The surface this nanobody covers is a largely nonpolar helix face and its neighboring loops, edged by charged side chains. It belongs to a response regulatory domain-containing protein from Alphaproteobacteria. All structures and effects described here are computer predictions, not measurements.

Target: MPTKPTIACIDDDPFVREALEGLLQSIGYTVLLFASAEEFLQSSALLQLSCLITDMKLGGMSGLQLLRQLAHDGHSIPTIVVTAFGDDQMRDQSLAAGAIGFLNKPIHEADLLALLKAATDRNSP

Starting nanobody: QVQLQESGGGLVQPGGSLRLSCAASGTTLSLYAMGWYRQAPGKERELVASIFLGGIIRYAESVEGRFTISRDNVKNTLYLQMNSLKPEDTAMYYCRDAFYDSWGQGTQVTVSS

Structure prediction before any mutation:
Amino acid sequence: MPTKPTIACIDDDPFVREALEGLLQSIGYTVLLFASAEEFLQSSALLQLSCLITDMKLGGMSGLQLLRQLAHDGHSIPTIVVTAFGDDQMRDQSLAAGAIGFLNKPIHEADLLALLKAATDRNSP
Amino acid sequence: QVQLQESGGGLVQPGGSLRLSCAASGTTLSLYAMGWYRQAPGKERELVASIFLGGIIRYAESVEGRFTISRDNVKNTLYLQMNSLKPEDTAMYYCRDAFYDSWGQGTQVTVSS
Repeated sequence: MPTKPTIACIDDDPFVREALEGLLQSIGYTVLLFASAEEFLQSSALLQLSCLITDMKLGGMSGLQLLRQLAHDGHSIPTIVVTAFGDDQMRDQSLAAGAIGFLNKPIHEADLLALLKAATDRNSP
Repeated sequence: QVQLQESGGGLVQPGGSLRLSCAASGTTLSLYAMGWYRQAPGKERELVASIFLGGIIRYAESVEGRFTISRDNVKNTLYLQMNSLKPEDTAMYYCRDAFYDSWGQGTQVTVSS
């Protein structure tokens, strides 16, 4: 059986984190959960991650600030940004900062899964 | 946008029971996570019951053993059966879908003698 990629999720709402974990695990991904961008940056997950899913609005560093920090630090992690308050400017800024996708809530499973397949296919040699 | 409609609240004496309903219009409720929150006057909203993928259920300690969350996928409806109600359960009750960032209007539960 092929090994499933590891997906990291950042959201400051524990209800949402458990929901995302359940969805992603049900389709075979390994999932790591973080309550903040800072917690994620301090973890070893950066080294062996296939995709990052981050909420834009977080209590500390925002999802966009995280994207920019990852680029500044030389990390090339496929990243999907999720937000309740997205507009065209925020989407354009996220994509310009290196996000592979930008999703407005409500999160539709098909849209998320399509982006995840694209992210994990890019990381397959 | 998901439009969530809570119903089933009311005035009840201590020890009584109510069943709350949450129906979605405009879309299907998420299979992945649904929850009930409540907000008493002057307090923050709190999660009291949640149901996750695979039927995993969690309750706040204050309601465990008295409240039962359930879901009818055919009717696209979430329920909260509330038994042995206490005055401290008085609150506006809201349902929420974890993947949606919106709240319904709520349904008032008032427990007083």

Numbering is sequential along each chain. Mutations are always in the binder, and the residues they contact are the target's.

Problem: In the starting design, Phe52 of CDR2 lies against target Phe15, Glu18 and Ala19. In CDR3, Arg96 forms a salt bridge with Asp13, Ala98 contacts Phe15, and Tyr100 contacts Pro106. What does F52W/R96K/A98D/Y100F do?

Solution: It is expected to reduce affinity greatly, and no reliable pose emerges. Burying an aspartate beside target Phe15 may be costly.

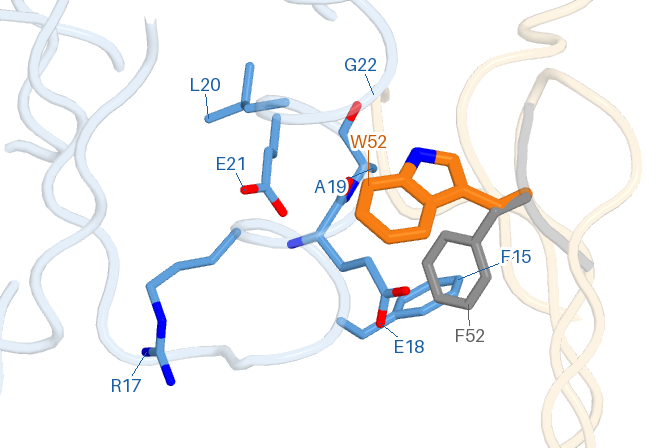
F52W near target Phe15, Glu18 and Ala19, with the old side chain gray, the new one orange and the target blue. Dashes in these pictures mark polar contacts in a single prediction; the discussion ignores those that don't recur across predictions.

Problem: R96K/A98S/Y100S/D101Y alters the same CDR3 contacts, plus Asp101, which rests on target Ala84 and Lys105. How does it fare?

Solution: It scores far below the start, with no dependable pose. Lysine keeps the charge but may not reproduce arginine's forked grip on target Asp13.

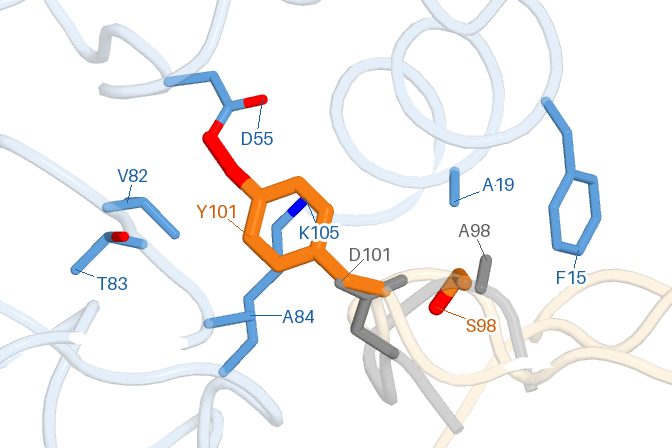
D101Y and A98S near target Phe15, Ala84 and Lys105.

Problem: In CDR1, Thr28 has no steady partner, while Tyr32 contacts target Leu23 and hydrogen-bonds to Glu109. Leu53 of CDR2 meets Gly22. What follows from T28I/Y32S/L53A?

Solution: The predicted effect is positive, and this mutant becomes the running best. Ile28 finds no steady partner, Ser32 only grazes Leu23 and Glu109, and Ala53 still meets Gly22. Binder Arg96 gains contact with Phe15. Smaller side chains may let the helix settle closer.

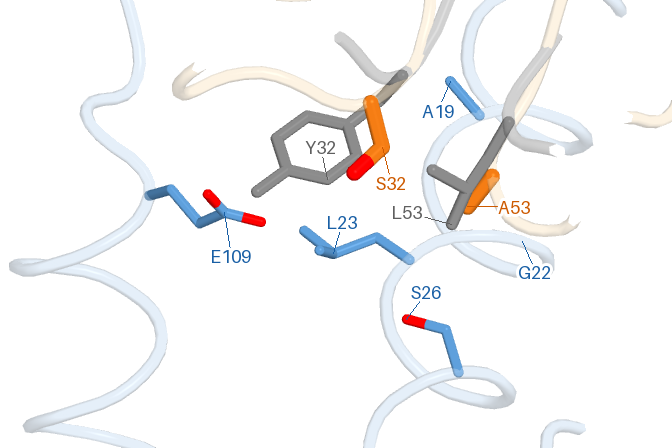
Y32S and L53A near target Gly22, Leu23 and Glu109.

Problem: Binder Ala33 contacts Ala19, Tyr100 contacts Pro106, and Asp101 contacts Lys105, while Ile57 has no steady partner. What about A33G/I57T/Y100G/D101T?

Solution: This is expected to enhance affinity, so these mutations join the running best. The glycines make only glancing contact, Thr57 has no steady partner, and Thr101 rests on Ala84 and Lys105. Binder Leu31 now reaches Leu23. Less bulk may again improve the fit, though no single mutation can be credited.

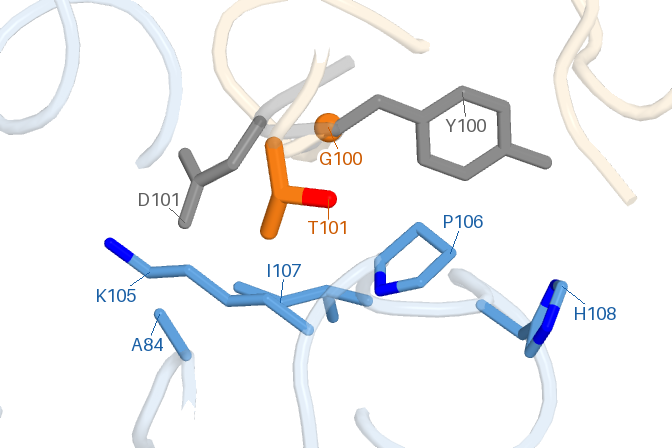
D101T and Y100G near target Ala84, Lys105 and Pro106.

Problem: Binder Gly33 grazes Phe15 and Ala19, and Gly100 grazes Pro106. Arg58 of CDR2 forms a salt bridge with Glu18, as Arg96 does with Asp13. How does G33A/R58I/R96Y/G100Q compare?

Solution: It is computed to be highly unfavorable, with no trustworthy pose. Losing both salt bridges is the likelier cause, since earlier designs accommodated Ala33.

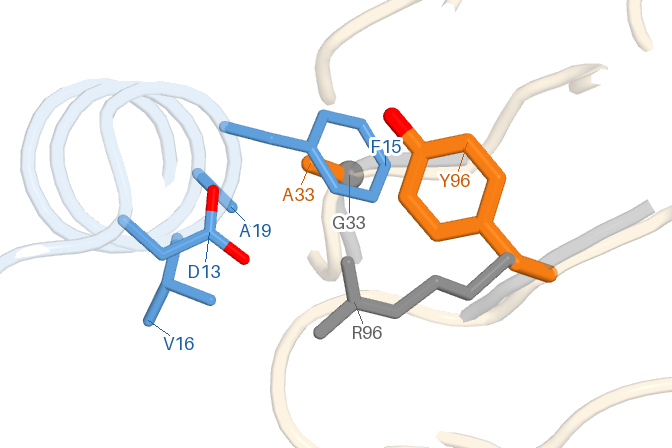
R96Y and G33A near target Asp13, Phe15 and Ala19.

Problem: Binder Gly33 and Phe52 face target Phe15 and Ala19, and Thr101 lies against Ala84 and Lys105. What is the effect of G33V/F52P/T101N?

Solution: The mutant is predicted to be very harmful and cannot be placed reliably. Proline removes a broad aromatic surface and may distort CDR2, while valine may crowd the helix.

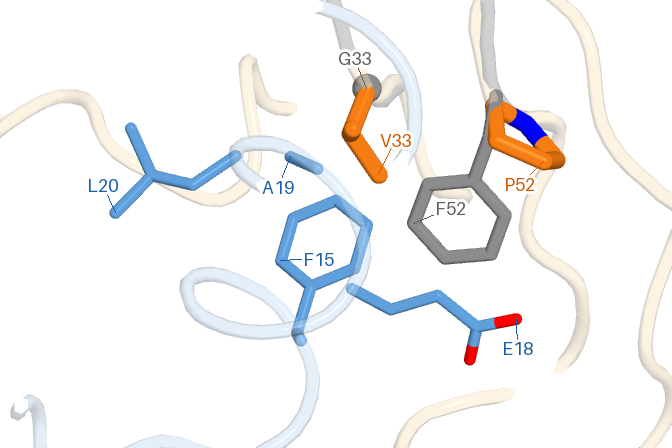
F52P and G33V near target Phe15, Glu18 and Ala19.

Problem: Phe99 of CDR3 contacts target Ala19, Leu20, Leu23, Ile107 and Glu109, and shares a backbone hydrogen bond with Ile107. Binder Ala98 meets Phe15, and Ser32 brushes Glu109. What does S32K/A98L/F99L do?

Solution: It scores far below the running best, with no credible pose. Leucine may underfill the ring's nonpolar site at 99 yet be too large at 98.

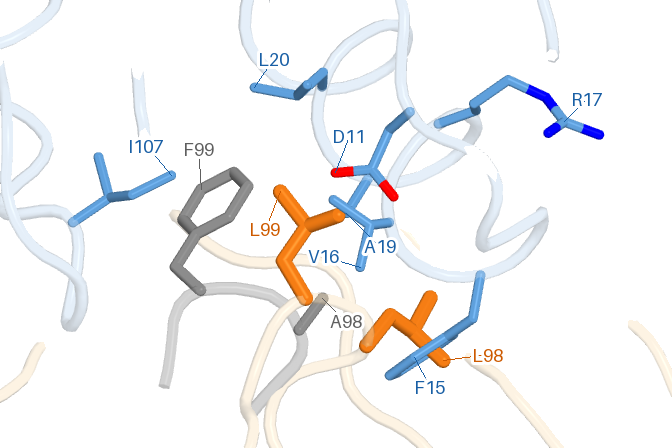
F99L and A98L near target Phe15, Ala19, Leu20 and Ile107.

Problem: In CDR1, Gly26 skims target His108, Leu31 contacts Leu23 and Glu109, and Ser32 brushes Glu109. Binder Phe52 covers Phe15, Glu18 and Ala19. How does G26N/L31G/S32T/F52W fare?

Solution: The predicted effect is strongly negative. The pose shifts, putting Trp52 on Ala19 and Leu23 and Thr32 on His108, while Gly31 makes a backbone hydrogen bond with Glu109. These contacts apparently cannot offset losing the salt bridge from binder Arg58 to Glu18.

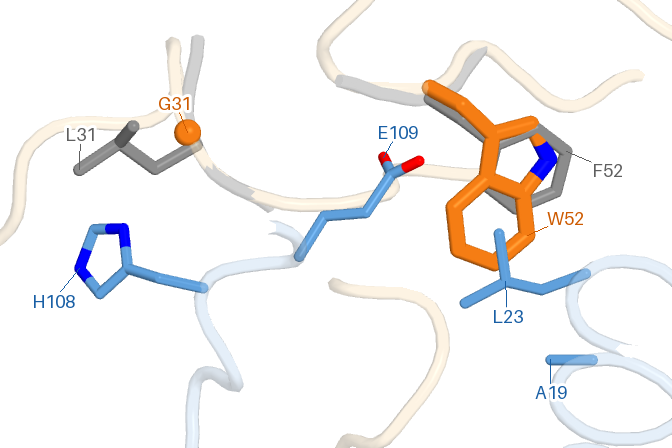
F52W and L31G near target Ala19, Leu23 and Glu109.

Problem: F52T/G100W/T101Y changes the ring over target Phe15 and the small CDR3 residues beside Pro106, Ala84 and Lys105. What happens?

Solution: A large loss of affinity is expected, and the pose is uncertain. Threonine probably covers too little of the helix. Bulk at 100 is a less obvious cause, as tyrosine once fitted there.

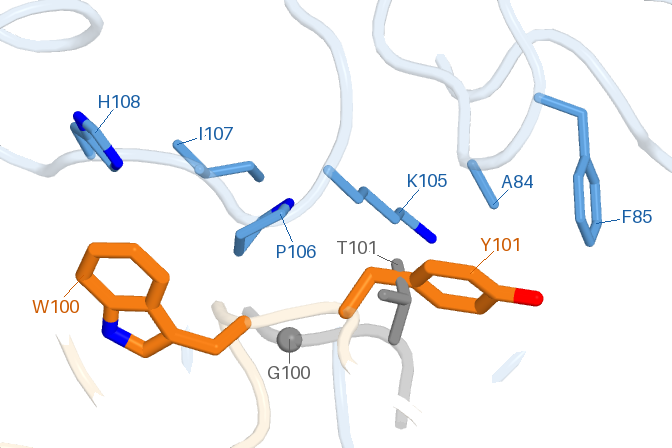
T101Y and G100W near target Ala84, Lys105 and Pro106.

Problem: Binder Ser32 brushes Glu109, Ala53 meets Gly22, and Ala98 meets Phe15. What comes of S32D/A53S/A98M?

Solution: This is computed to be very unfavorable. The binder shifts, Met98 contacts Ala19, and Ser53 hydrogen-bonds to Glu109. Asp32 also lies near that glutamate, where like charges probably repel, and binder Leu31 loses its hold on Leu23 and Glu109.

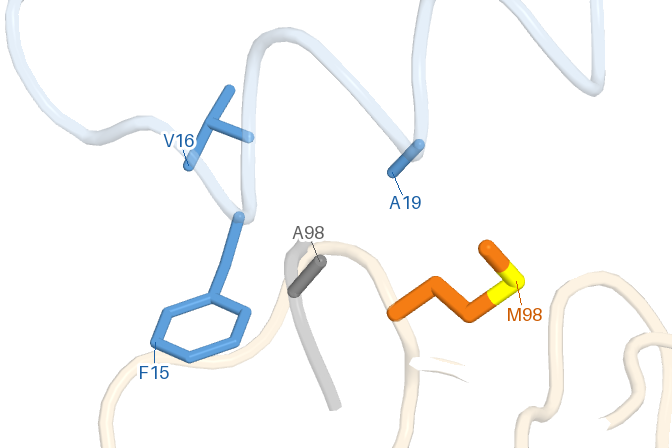
A98M near target Phe15, Val16 and Ala19.

Problem: Binder Thr27 grazes Glu109 and Ile56 grazes Glu18. Phe52 covers Phe15, Glu18 and Ala19, and Arg58 pairs with Glu18. How does T27I/F52V/I56T/R58L compare?

Solution: It scores far below the running best. Val52 contacts Glu18, Ala19 and Gly22 but misses Phe15, and Leu58 touches Glu18 without a salt bridge. Binder Arg96 also loses Asp13 and Phe15, suggesting that disturbing CDR2 can loosen CDR3.

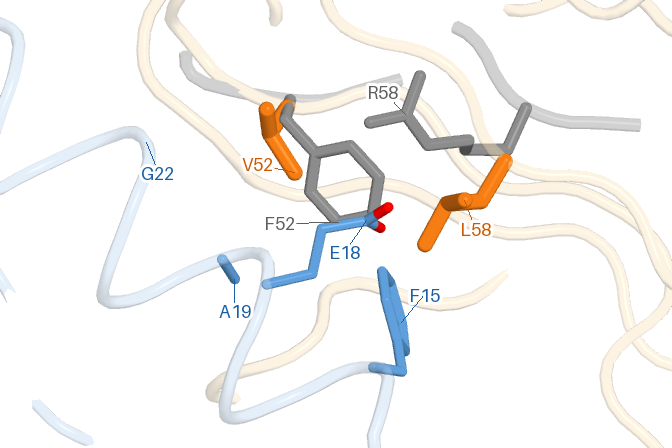
F52V and R58L near target Phe15, Glu18 and Gly22.

Problem: Binder Leu31 contacts Leu23 and Glu109, Arg96 holds Asp13 and Phe15, and Gly33 and Gly100 skim the helix and Pro106, respectively. What does L31F/G33I/R96I/G100Y do?

Solution: It is predicted to be severely harmful, leaving no convincing pose. Isoleucine cannot form a salt bridge at 96 and may be too bulky at 33.

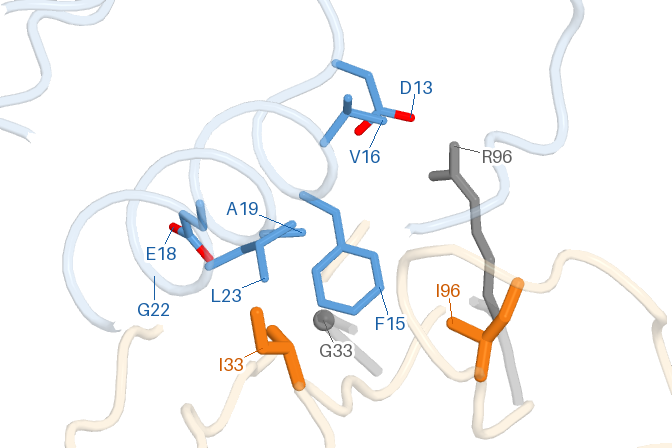
G33I and R96I near target Asp13, Phe15 and Ala19.

Problem: Binder Ile28 brushes Glu109, Gly33 and Phe52 face Phe15 and Ala19, and Arg96 pairs with Asp13. What about I28P/G33N/F52W/R96E?

Solution: The mutant is expected to reduce affinity sharply and has no reliable placement. Glu96 would put a negative charge opposite target Asp13, plausibly turning attraction into repulsion.

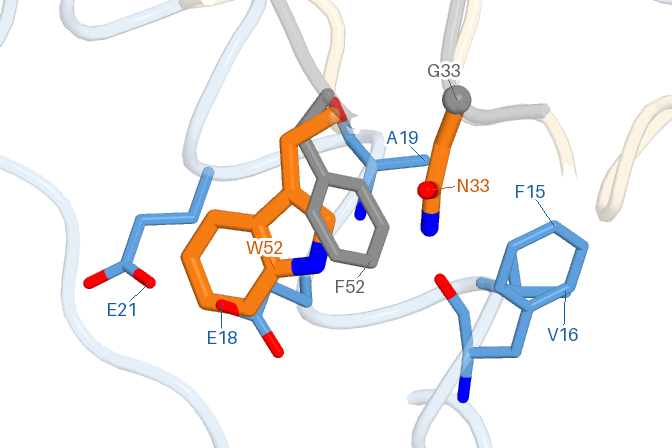
F52W and G33N near target Phe15, Glu18 and Ala19.

Problem: Binder Gly26 skims His108, Leu31 contacts Leu23 and Glu109, and Phe52 and Ala98 both touch Phe15. How does G26S/L31F/F52Y/A98R fare?

Solution: The predicted effect is heavily negative, with no dependable pose. A long, charged arginine may not fit the alanine's place beside target Phe15.

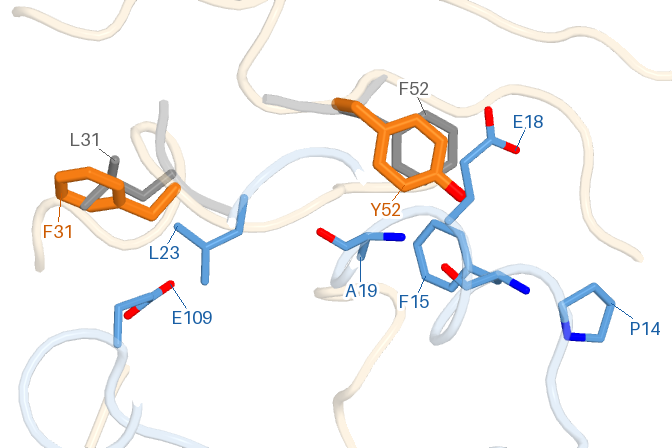
F52Y and L31F near target Phe15, Glu18, Leu23 and Glu109.

Problem: Binder Ile28 brushes Glu109, Phe52 covers Phe15, Glu18 and Ala19, and Arg58 pairs with Glu18. What follows from I28K/F52Y/R58N?

Solution: It scores below the running best. Tyr52 keeps the ring's contacts and adds a hydrogen bond to Glu18, but Asn58 only grazes that residue, and binder Leu31 loses Leu23 and Glu109. The new bond probably cannot make up for the salt bridge and lost packing.

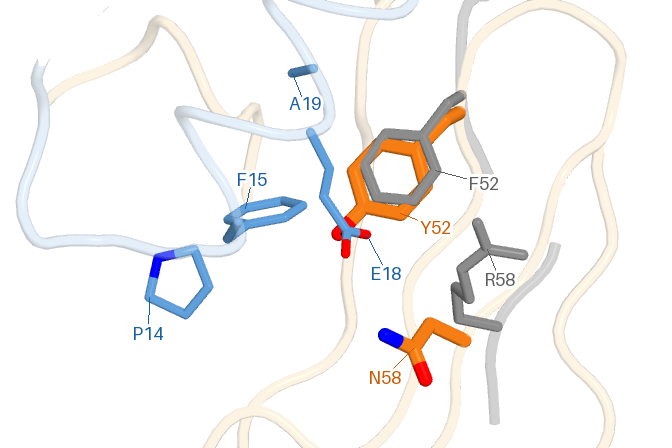
F52Y and R58N near target Phe15, Glu18 and Ala19.

Problem: L31Y/G33S/R58T/R96S changes the leucine on target Leu23, the glycine beside Ala19, and the arginines paired with Glu18 and Asp13. What is the result?

Solution: It is computed to be strongly unfavorable, and no clear pose is found. Short, neutral side chains at 58 and 96 probably leave both target acids unpaired.

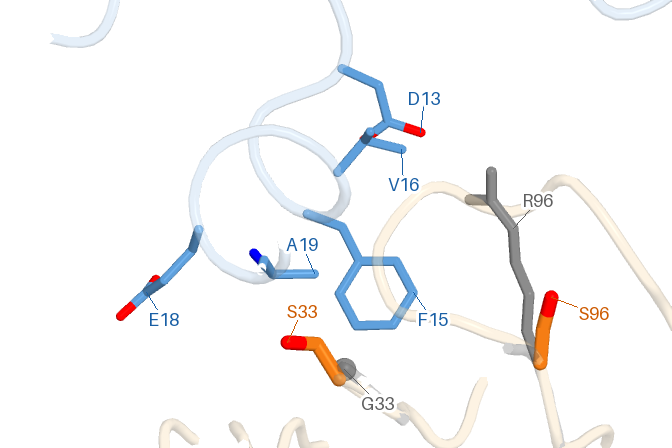
G33S and R96S near target Asp13, Phe15 and Ala19.

The best design overall carries T28I/Y32S/A33G/L53A/I57T/Y100G/D101T. It scores far above the start, and its predicted interface is moderately confident.

Final nanobody: QVQLQESGGGLVQPGGSLRLSCAASGTILSLSGMGWYRQAPGKERELVASIFAGGITRYAESVEGRFTISRDNVKNTLYLQMNSLKPEDTAMYYCRDAFGTSWGQGTQVTVSS

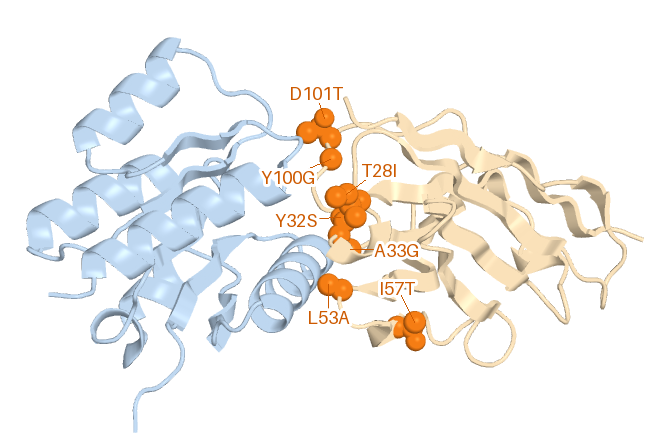
The final complex, with the target pale blue, the binder pale orange and the mutated side chains as orange spheres.

The predictions favor a binder that surrounds target Phe15, here with Phe52, Arg96, Ala98 and framework residues Tyr37, Leu47 and Ser50. They favor an aromatic ring at binder position 52 and Phe99 against target Ala19, Leu20, Leu23 and Ile107, with Leu31 also covering Leu23. Arginines at 58 and 96 suit target Glu18 and Asp13, and small residues suit binder positions 32, 33, 53, 98, 100 and 101.

They disfavor losing either salt bridge, shrinking the rings at 52 or 99, adding bulk at 33 or 98, and placing acids opposite target Asp13 or Glu109. Because every mutant combines several mutations, each of these preferences remains an inference.